# Side-chain changes in an antibody Fv against Serratia YmgB/AriR

The largely helical site on the Serratia biofilm development protein YmgB/AriR posed a mixed chemical problem. Aliphatic side chains lay close to both acidic and basic ones, so a binder had to cover nonpolar surface while accommodating the neighboring charges.

Target sequence: MIDYSLYGLDNKDVELYREQIYNLVGKSVVQVLSSSKPITKQNILAYLIKEVERQPEDYCQKLHRAAIEVIGVSGR

Starting Fv: VH: QVQLQESGPGLVKPSQTLSLTCSFSGFSLTDLLVGIGWIRQPSGKGLEWLAHILGTGSTYYNPSLKSRLTISKDTSKNQVSLKITSVTAADTAVYFCAHYEFLKDGEDYWGQGTLVTVSS VL: DIQMTQSTSSLSASVGDRVTITCRASQSVSNRLNWYQQKPGKAVKLLIYYASHLQSGVPSRFSGSGSGTDYTLTISSLQQEDFATYFCQQDRRYPFTFGQGTKLEIK

Here is the predicted structure of the unmutated complex.
């Protein structure tokens, strides 16, 4: 269970964030494949971490951090 | 318990390459979100962030020094290295390595630092 | 680069005082702001991360606040061991720049 307040997001809006996070993870898979890299936890995290610094809006940066938790904690 | 220790040459001549090593324990770079950062402090001055390397292998550099910096890791030895080419007196500083965890952020555990003097 | 300014380089206070140290960013850092304590002969210590979150093992007399470009570190009742130099740092965008530091001295 993710505590979205750790990323500056409201825990009351979990359903909204979940869909947007899944979209970000899906986009990351496409981008990793487009770079001729295998789909691995490492390659997906490297992509998402780089995207955090590229986000001009705080909301988008917060969502990327939440997506990184979803991937980074999975299989731990 | 997290521990970090820097090692370096002490004295380096101008134009040479400065090589630093961070040896650490209590964590591993097999954790993809964990990393090591390098920070330096010239005598009597503030802190300057230099570089990060993460368990993913991703590297990040201060753009003011980017062409001179190389950070690398040896995960099995629990070591990270930093190289600075073409040093000048301006590179004289205490150099720190620090533990970093991406989602938390902030350099939460630091080594004691190692002094490097650039002098003829 | 985001420049971090600590306008006060040195500050004198007595044990028991409430102390506030300020930090100003050249652009919004959206609470991506850390505070560190540095003492001679000791490792640098993280006090506060994400503007207001207290690092494990740090006494509760330390607190952080602020938003946007303006941030503060507060020590509610100064103790003898708190005399040190304090740095802010932003981690919103690389490079993760530090303020110049504020030295807290005994009065």
């Amino acid at each position: 269970m993710i505590d979205y307040s750790l990323y500056g997001l409201d825990n009351k809006d979990v359903e909204l964030y979940r869909e947007q996070i899944y979209n970000l993870v899906g986009k990351s898979v496409v981008q990793v494949l487009s770079s001729s890299k295998p789909i691995t936890k490492q390659n997906i995290l490297a992509y998402l971490i780089k995207e955090v610094e590229r986000q001009p809006e705080d909301y988008c940066q917060k969502l990327h951090r939440a997506a990184i938790e979803v991937i980074g904690v999975s299989g731990r | 318990q997290v521990q970090l220790q820097e090692s370096g040459p002490g004295l380096v001549k101008p134009s040479q390459t400065l090589s630093l090593t961070c040896s650490f324990s209590g964590f591993s770079l097999t954790d993809l979100l964990v990393g090591i950062g390098w920070i330096r402090q010239p005598s009597g001055k503030g802190l300057e962030w230099l570089a990060h390397i993460l368990g993913t292998g991703s590297t990040y550099y201060n753009p003011s020094l980017k062409s001179r910096l190389t950070i690398s890791k040896d995960t099995s030895k629990n070591q990270v290295s930093l190289k600075i080419t073409s040093v000048t007196a301006a590179d004289t500083a205490v150099y720190f390595c620090a533990h970093y965890e991406f989602l938390k952020d902030g350099e939460d555990y630091w080594g004691q630092g190692t002094l490097v003097t650039v002098s003829s | 680069d985001i420049q971090m300014t600590q306008s006060t380089s040195s500050l004198s206070a007595s044990v028991g005082d409430r102390v506030t140290i300020t930090c100003r960013a050249s652009q919004s850092v959206s609470n991506r702001l850390n505070w560190y304590q540095q003492k001679p002969g000791k490792a640098v210590k993280l006090l506060i991360y994400y503007a207001s979150h207290l690092q494990s093992g740090v006494p509760s007399r330390f607190s952080g606040s602020g938003s946007g470009t303006d941030y503060t570190l507060t020590i509610s009742s100064l103790q003898q061991e708190d005399f040190a130099t304090y740095f802010c740092q932003q981690d919103r965008r690389y490079p993760f720049t530090f303020g110049q530091g504020t030295k807290l001295e005994i009065k």

All structures and binding outcomes described here came from computation, not measurement. Antibody residues carry the prefix H: (heavy chain) or L: (light chain), and target residues have none. Numbering is sequential along each chain and follows no antibody scheme.

In the starting model, heavy-chain loops covered L45, I49, V52 and I68, while the light chain reached E53, D58 and Q61. Each step mutated the baseline, meaning the best design up to that point.

## 1. H:F102L

H:F102L, in CDR-H3, was predicted to diminish binding. The phenylalanine had rested against I49, V52 and I68, with a backbone hydrogen bond to R65, whereas leucine kept only I49. H:L33 also shifted from I68 to G72. New hydrogen bonds from the H:L103 backbone to R65 and from L:R92 to Q61 apparently did not repay the lost nonpolar coverage.

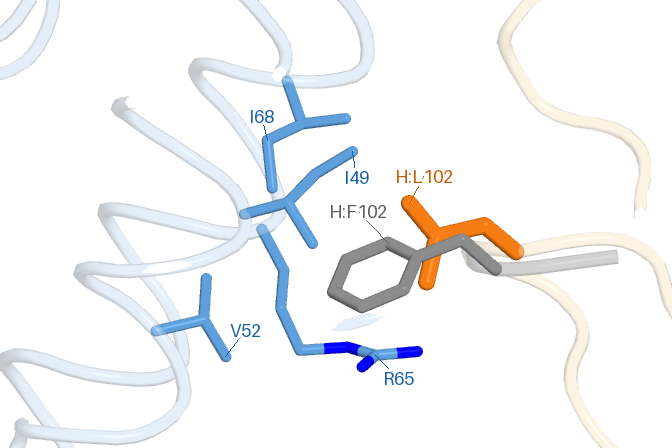
H:F102L is shown with the old side chain in gray, the new one in orange, and target residues I49, V52, R65 and I68 in blue. Each close-up shows one of several predicted models, with close polar atoms joined by dashes; only those that persist from model to model count as bonds in the text.

## 2. H:Y60R

Predicted binding was essentially unchanged by H:Y60R in CDR-H2, and the baseline stood. The tyrosine had only grazed I49, K50 and E53, while arginine formed a salt bridge with E53. The cost of desolvating the charges may have cancelled their attraction.

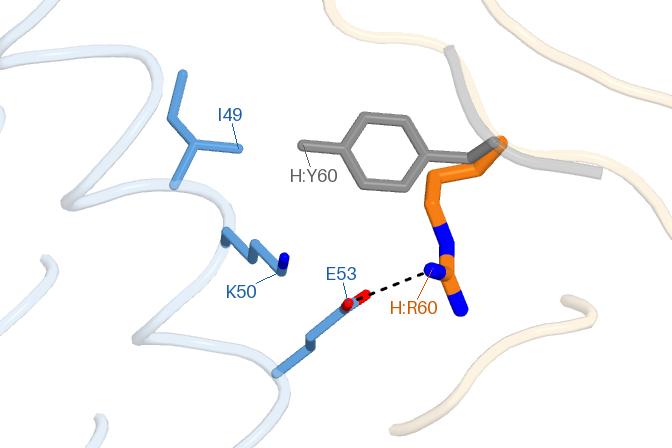
H:Y60R is shown beside target residues I49, K50 and E53.

## 3. H:S58V

The CDR-H2 mutation H:S58V was predicted to stabilize the complex and entered the baseline. Serine had scarcely reached A46, but valine settled against both A46 and K50. Its branched hydrocarbon probably suited the alanine methyl group and the aliphatic stem of the lysine. Elsewhere, L:R93 took over from L:R92 in hydrogen bonding to the Q55 backbone, and L:R92 gained a hydrogen bond to Q61.

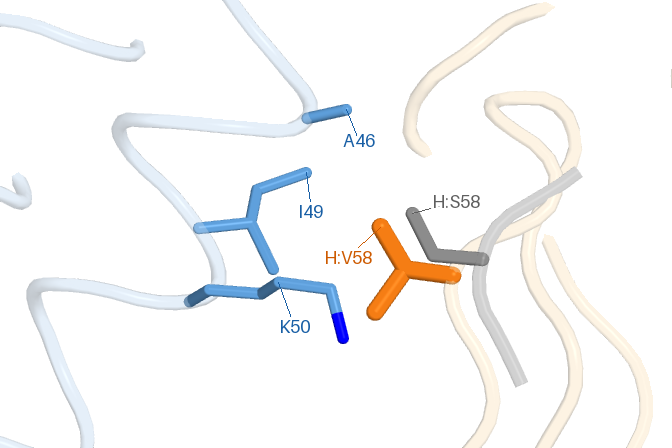
H:S58V is shown with target residues A46, I49 and K50.

## 4. H:D105R

Reversing a CDR-H3 charge with H:D105R left predicted stability about the same, and the mutation was not kept. Aspartate had formed a salt bridge with R65. Arginine paired with E53 instead, but brought its positive charge near R65, while H:Y60 gained contact with E53. These gains and losses plausibly balanced.

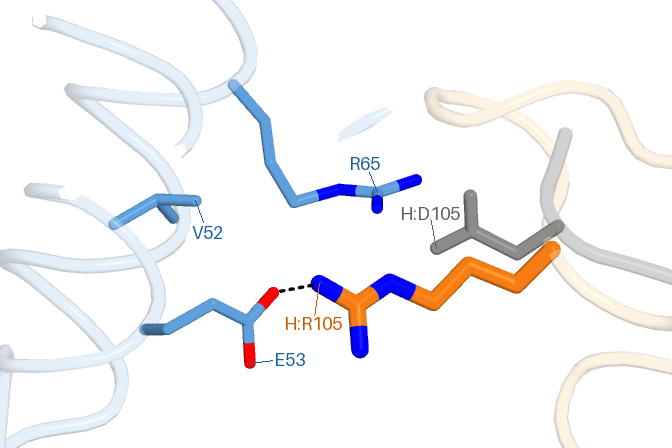
H:D105R is shown among target residues V52, E53 and R65.

## 5. L:S30Y and L:R32W

Together, the CDR-L1 mutations L:S30Y and L:R32W were predicted to destabilize the complex. Tyrosine lay against D58 without the hydrogen bond that serine had made. Tryptophan leaned on R65, replacing an arginine that had held a like charge nearby. Losing a polar partner for D58 may have outweighed any relief from repulsion, although neither mutation was tried alone.

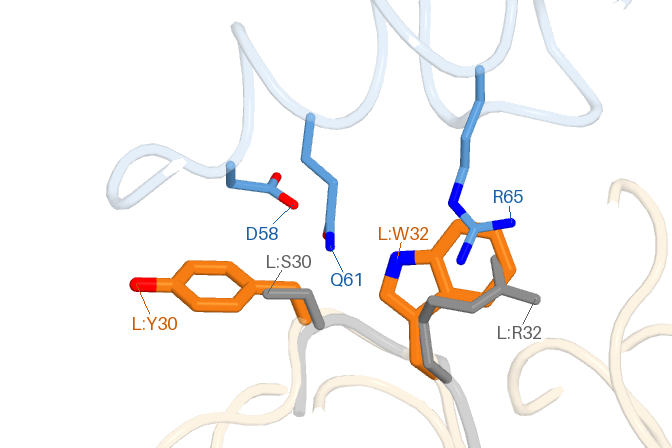
L:S30Y and L:R32W are shown with target residues D58, Q61 and R65.

## 6. L:R92Y

L:R92Y, in CDR-L3, made no appreciable difference to predicted binding and was not adopted. A hydrogen bond to D58 replaced the salt bridge, and tyrosine stayed against Q61 without hydrogen bonding to it. H:L103 lost contact with Y7. A neutral donor seemed an adequate partner for D58 in this baseline.

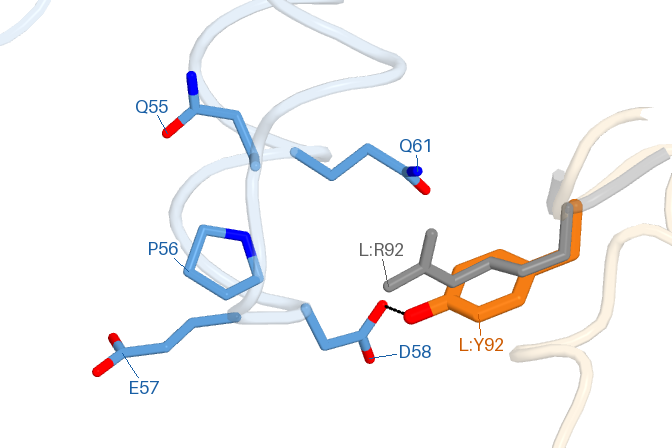
L:R92Y is shown alongside target residues Q55, P56, E57, D58 and Q61.

## 7. H:L103Y

Enlarging a CDR-H3 side chain with H:L103Y was predicted to diminish binding. Leucine had nestled among Y7, R65, I68 and E69, but tyrosine retained only Y7, while H:L33 picked up G72. The longer, rigid ring probably could not occupy the space that leucine had filled.

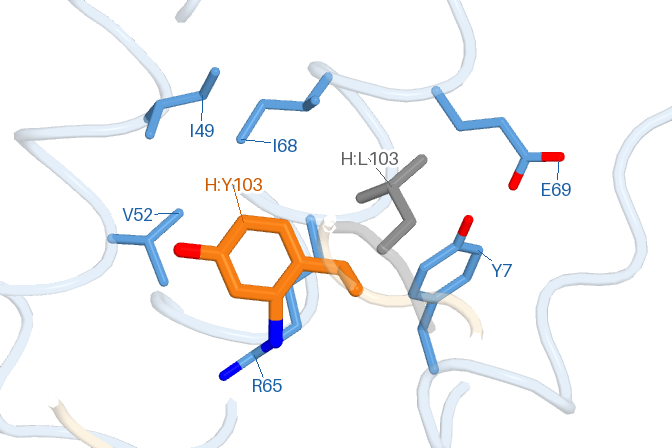
H:L103Y is shown with target residues including Y7, R65, I68 and E69.

## 8. H:L33R

H:L33R, in CDR-H1, was predicted to destabilize the complex severely. Leucine had covered L45 and I68. Arginine left both, forming a salt bridge with E69, touching G72 and approaching the positive charge of R76. The new ion pair was apparently a poor exchange for hydrophobic burial, especially with a repulsive neighbor.

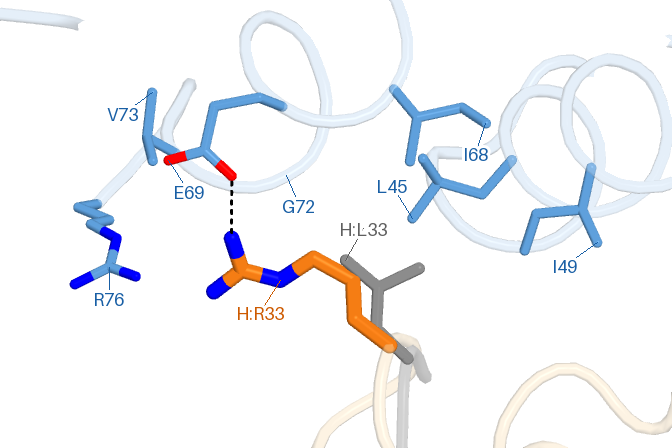
H:L33R is shown with target residues including L45, I68, E69, G72 and R76.

## 9. H:F102L

On the baseline containing H:V58, H:F102L was again predicted to diminish binding. This time leucine reached I49 and I68 but still missed V52. Added contact between H:L33 and G72 and a hydrogen bond from the H:L103 backbone to R65 did not compensate, suggesting that the reach of the phenyl ring mattered.

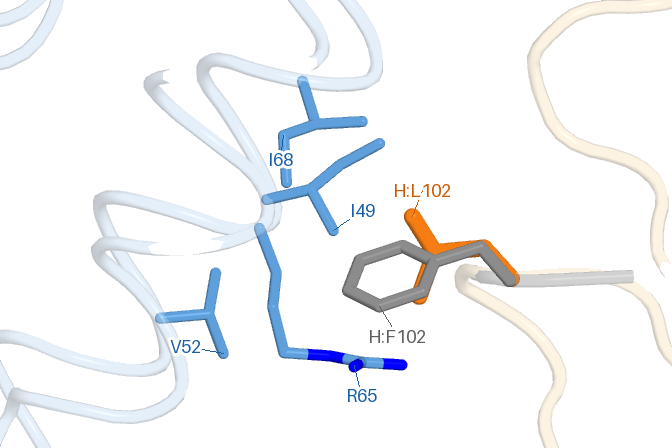
H:F102L is shown against target residues I49, V52, R65 and I68.

## 10. H:L103N and L:Y50F

The combination of H:L103N in CDR-H3 and L:Y50F in CDR-L2 was predicted to boost binding, and both were carried forward. Asparagine gave up the leucine's contacts with I68 and E69, stayed against Y7 and R65, and hydrogen bonded to the backbone and side chain of R65. L:Y50 had only brushed L6, Y7 and G8, whereas phenylalanine sat against L6.

Nearby, H:K104 formed a salt bridge with E69 and the L:R92 backbone hydrogen bonded to R65, while H:D105 lost its salt bridge with R65. Better polar pairing around R65 and closer nonpolar contact at L6 could each have contributed, and this step did not separate them.

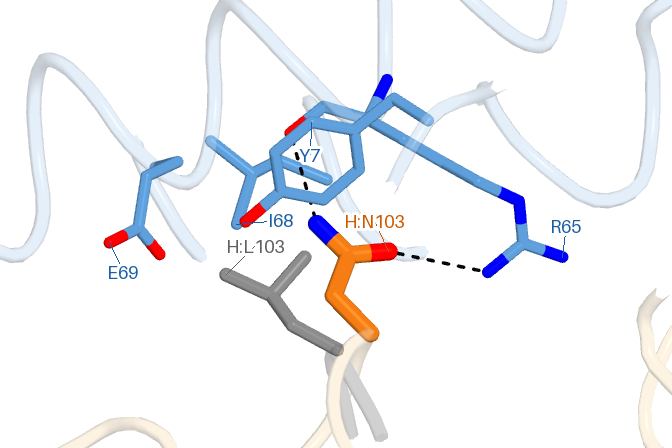
H:L103N is shown with target residues Y7, R65, I68 and E69.

## 11. L:F50W and L:R93T

Pairing L:F50W in CDR-L2 with L:R93T in CDR-L3 was predicted to destabilize the complex. Tryptophan preserved the contact with L6. Threonine, however, merely skimmed Q61, where arginine had hydrogen bonded to the backbone at E53 and Q55. Loss of that long hydrogen-bond donor was the more visible explanation, but a cost from the larger ring could not be excluded.

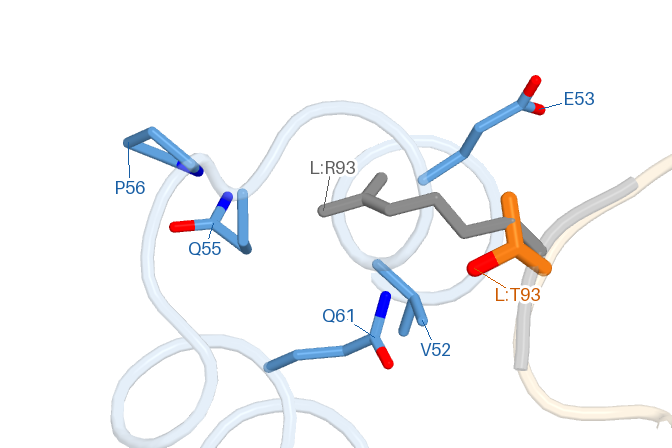
L:R93T is shown near target residues V52, E53, Q55, P56 and Q61.

## 12. H:N103Y

H:N103Y, in CDR-H3, was predicted to diminish binding sharply. Tyrosine touched Y7 and E69 but made none of the asparagine's interactions with R65. The salt bridge from H:K104 to E69 and the L:R92 backbone bond to R65 also disappeared, while H:L33 gained G72 and L:F50 gained G8. As in step 7, tyrosine seemed unable to fit against R65, and here it had a polar network to disrupt.

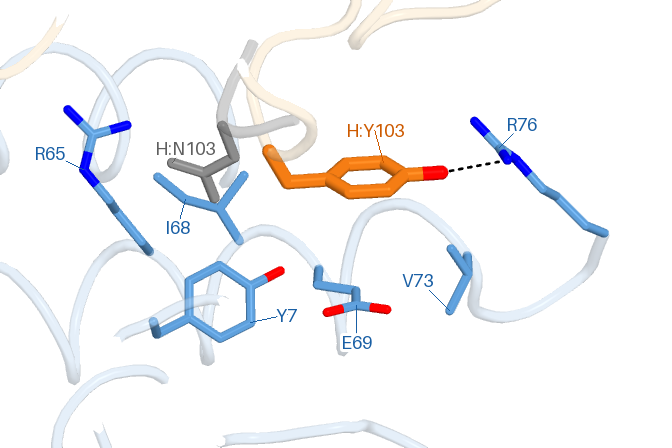
H:N103Y is shown with target residues including Y7, R65, I68 and E69.

## 13. H:F102W

A larger CDR-H3 ring, introduced by H:F102W, was predicted to destabilize the complex greatly. Tryptophan met I49, V52 and I68 just as phenylalanine had, so the contacts did not explain the result. A strained fit of the bulkier indole was one possibility.

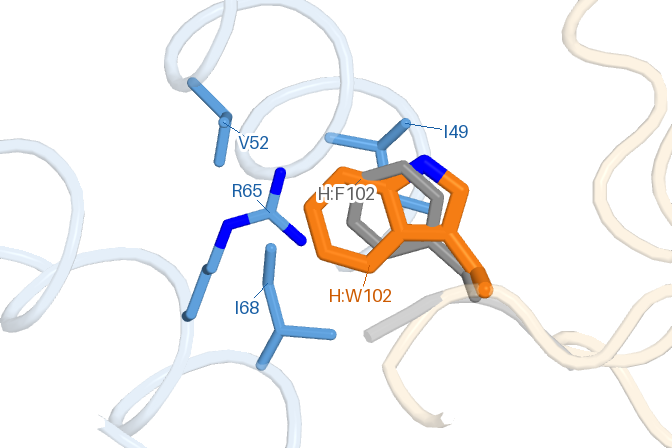
H:F102W is shown beside target residues I49, V52, R65 and I68.

## 14. H:F102L

Applied to the baseline from step 10, H:F102L was predicted to diminish binding by a large margin. Leucine again held I49 and I68 and lost V52, while H:L33 gained G72 and H:V58 gained I49. Taken with the tryptophan result, this suggested that the position depended on the size and shape of phenylalanine as well as its hydrophobicity.

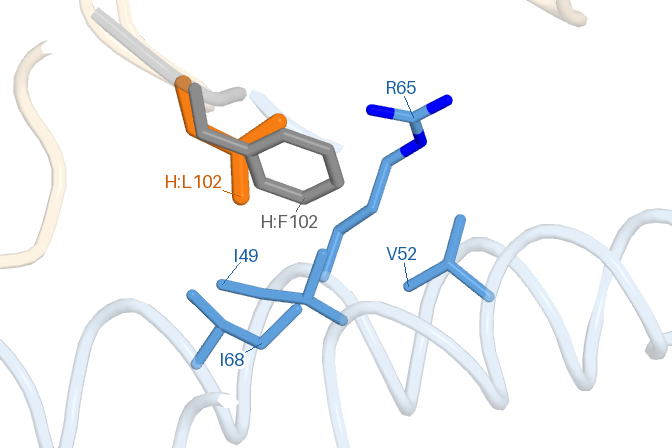
H:F102L is shown with target residues I49, V52, R65 and I68.

## 15. H:V58S and L:R92Y

The CDR-H2 reversion H:V58S, combined with L:R92Y in CDR-L3, was predicted to destabilize the complex strongly. Serine lost K50 and hardly touched A46. Tyrosine exchanged the D58 salt bridge for a hydrogen bond and stopped hydrogen bonding to Q61, though it still lay against Q61 and kept the backbone bond to R65. Steps 3 and 6 pointed to the loss of valine as the likelier cause, but both had used earlier baselines.

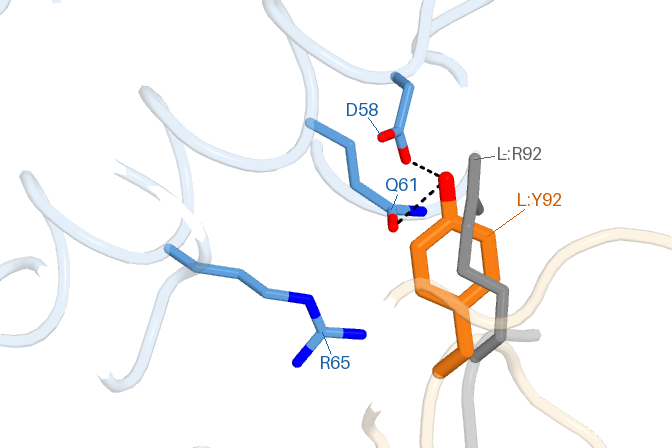
L:R92Y is shown with target residues D58, Q61 and R65.

## 16. H:L32T and L:H53L

H:L32T in CDR-H1 and L:H53L in CDR-L2 were jointly predicted to diminish binding steeply. Threonine kept Q42 and L45 but no longer reached K41, and leucine made only glancing contact with L6, where histidine had rested. H:T56 gained contact with Q42. Both mutations thinned the interface, so either or both could have been responsible.

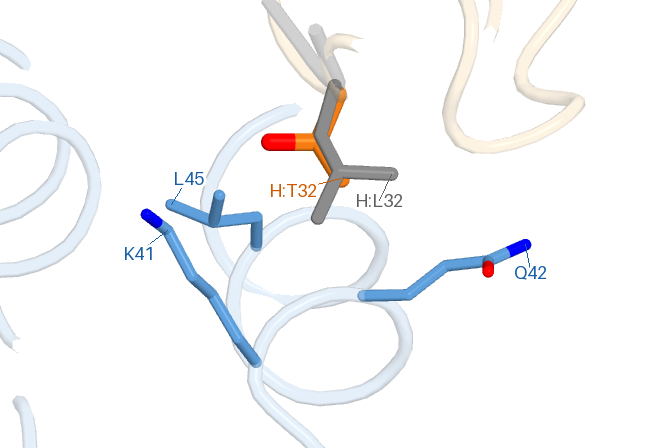
H:L32T is shown next to target residues K41, Q42 and L45.

## 17. H:L54Y and L:R32D

Combining H:L54Y in CDR-H2 with L:R32D in CDR-L1 was predicted to destabilize the complex severely. Leucine had lain against I49, whereas tyrosine found no consistent partner. Aspartate turned a like-charge contact with R65 into a salt bridge, although L:R92 now brought its own positive charge near R65. H:V58 gained contact with I49. Losing the leucine may have outweighed the new ion pair, but the two mutations were not tested separately.

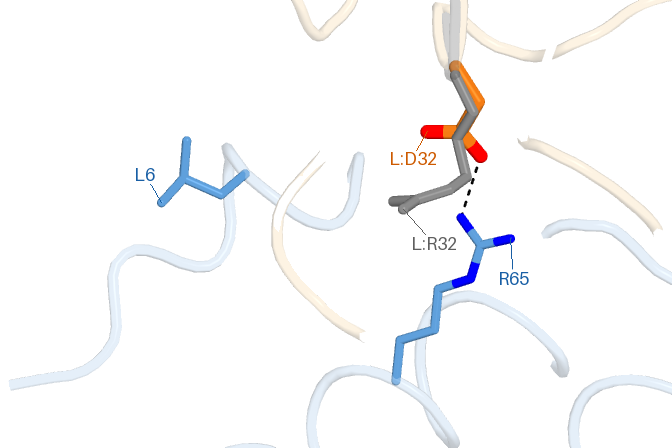
L:R32D is shown with target residues L6 and R65.

## The resulting design and the target's preferences

The best design was the baseline established in step 10, carrying H:S58V, H:L103N and L:Y50F. It was predicted to bind far better than the starting Fv, with moderate confidence in the modelled interface.

Final Fv: VH: QVQLQESGPGLVKPSQTLSLTCSFSGFSLTDLLVGIGWIRQPSGKGLEWLAHILGTGVTYYNPSLKSRLTISKDTSKNQVSLKITSVTAADTAVYFCAHYEFNKDGEDYWGQGTLVTVSS VL: DIQMTQSTSSLSASVGDRVTITCRASQSVSNRLNWYQQKPGKAVKLLIYFASHLQSGVPSRFSGSGSGTDYTLTISSLQQEDFATYFCQQDRRYPFTFGQGTKLEIK

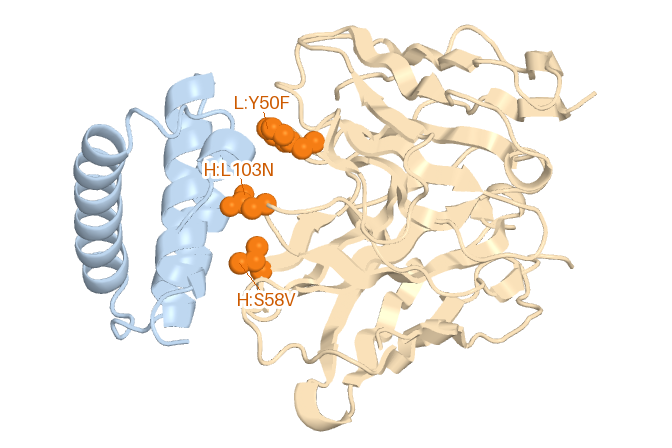
The whole final complex is shown with the target in pale blue, the binder in pale orange and the side chains that differ from the start as orange spheres.

The predictions favored a closely fitted nonpolar core from the heavy chain. This meant phenylalanine at H:102 across I49, V52 and I68, leucine at H:33 over L45 and I68, and a small hydrophobic side chain such as valine at H:58 against A46 and K50. Leucines at H:32 and H:54 extended that surface, although their support came only from paired mutations.

Around the core, the favored design placed a compact amide at H:103 against R65, lysine at H:104 beside E69, and arginine at L:93 along the backbone of E53 and Q55. Hydrogen-bond donors at L:30 and L:92 served D58, and the rings of L:F50 and L:H53 covered L6. These assignments were less certain, resting mostly on contacts and paired mutations.

The predictions disfavored leucine or tryptophan at H:102, tyrosine at H:103 and arginine at H:33. No step that introduced a charged side chain improved predicted binding, even though each made a salt bridge. What they favored was preserving the hydrophobic fit and meeting the surrounding polar groups with side chains of suitable size.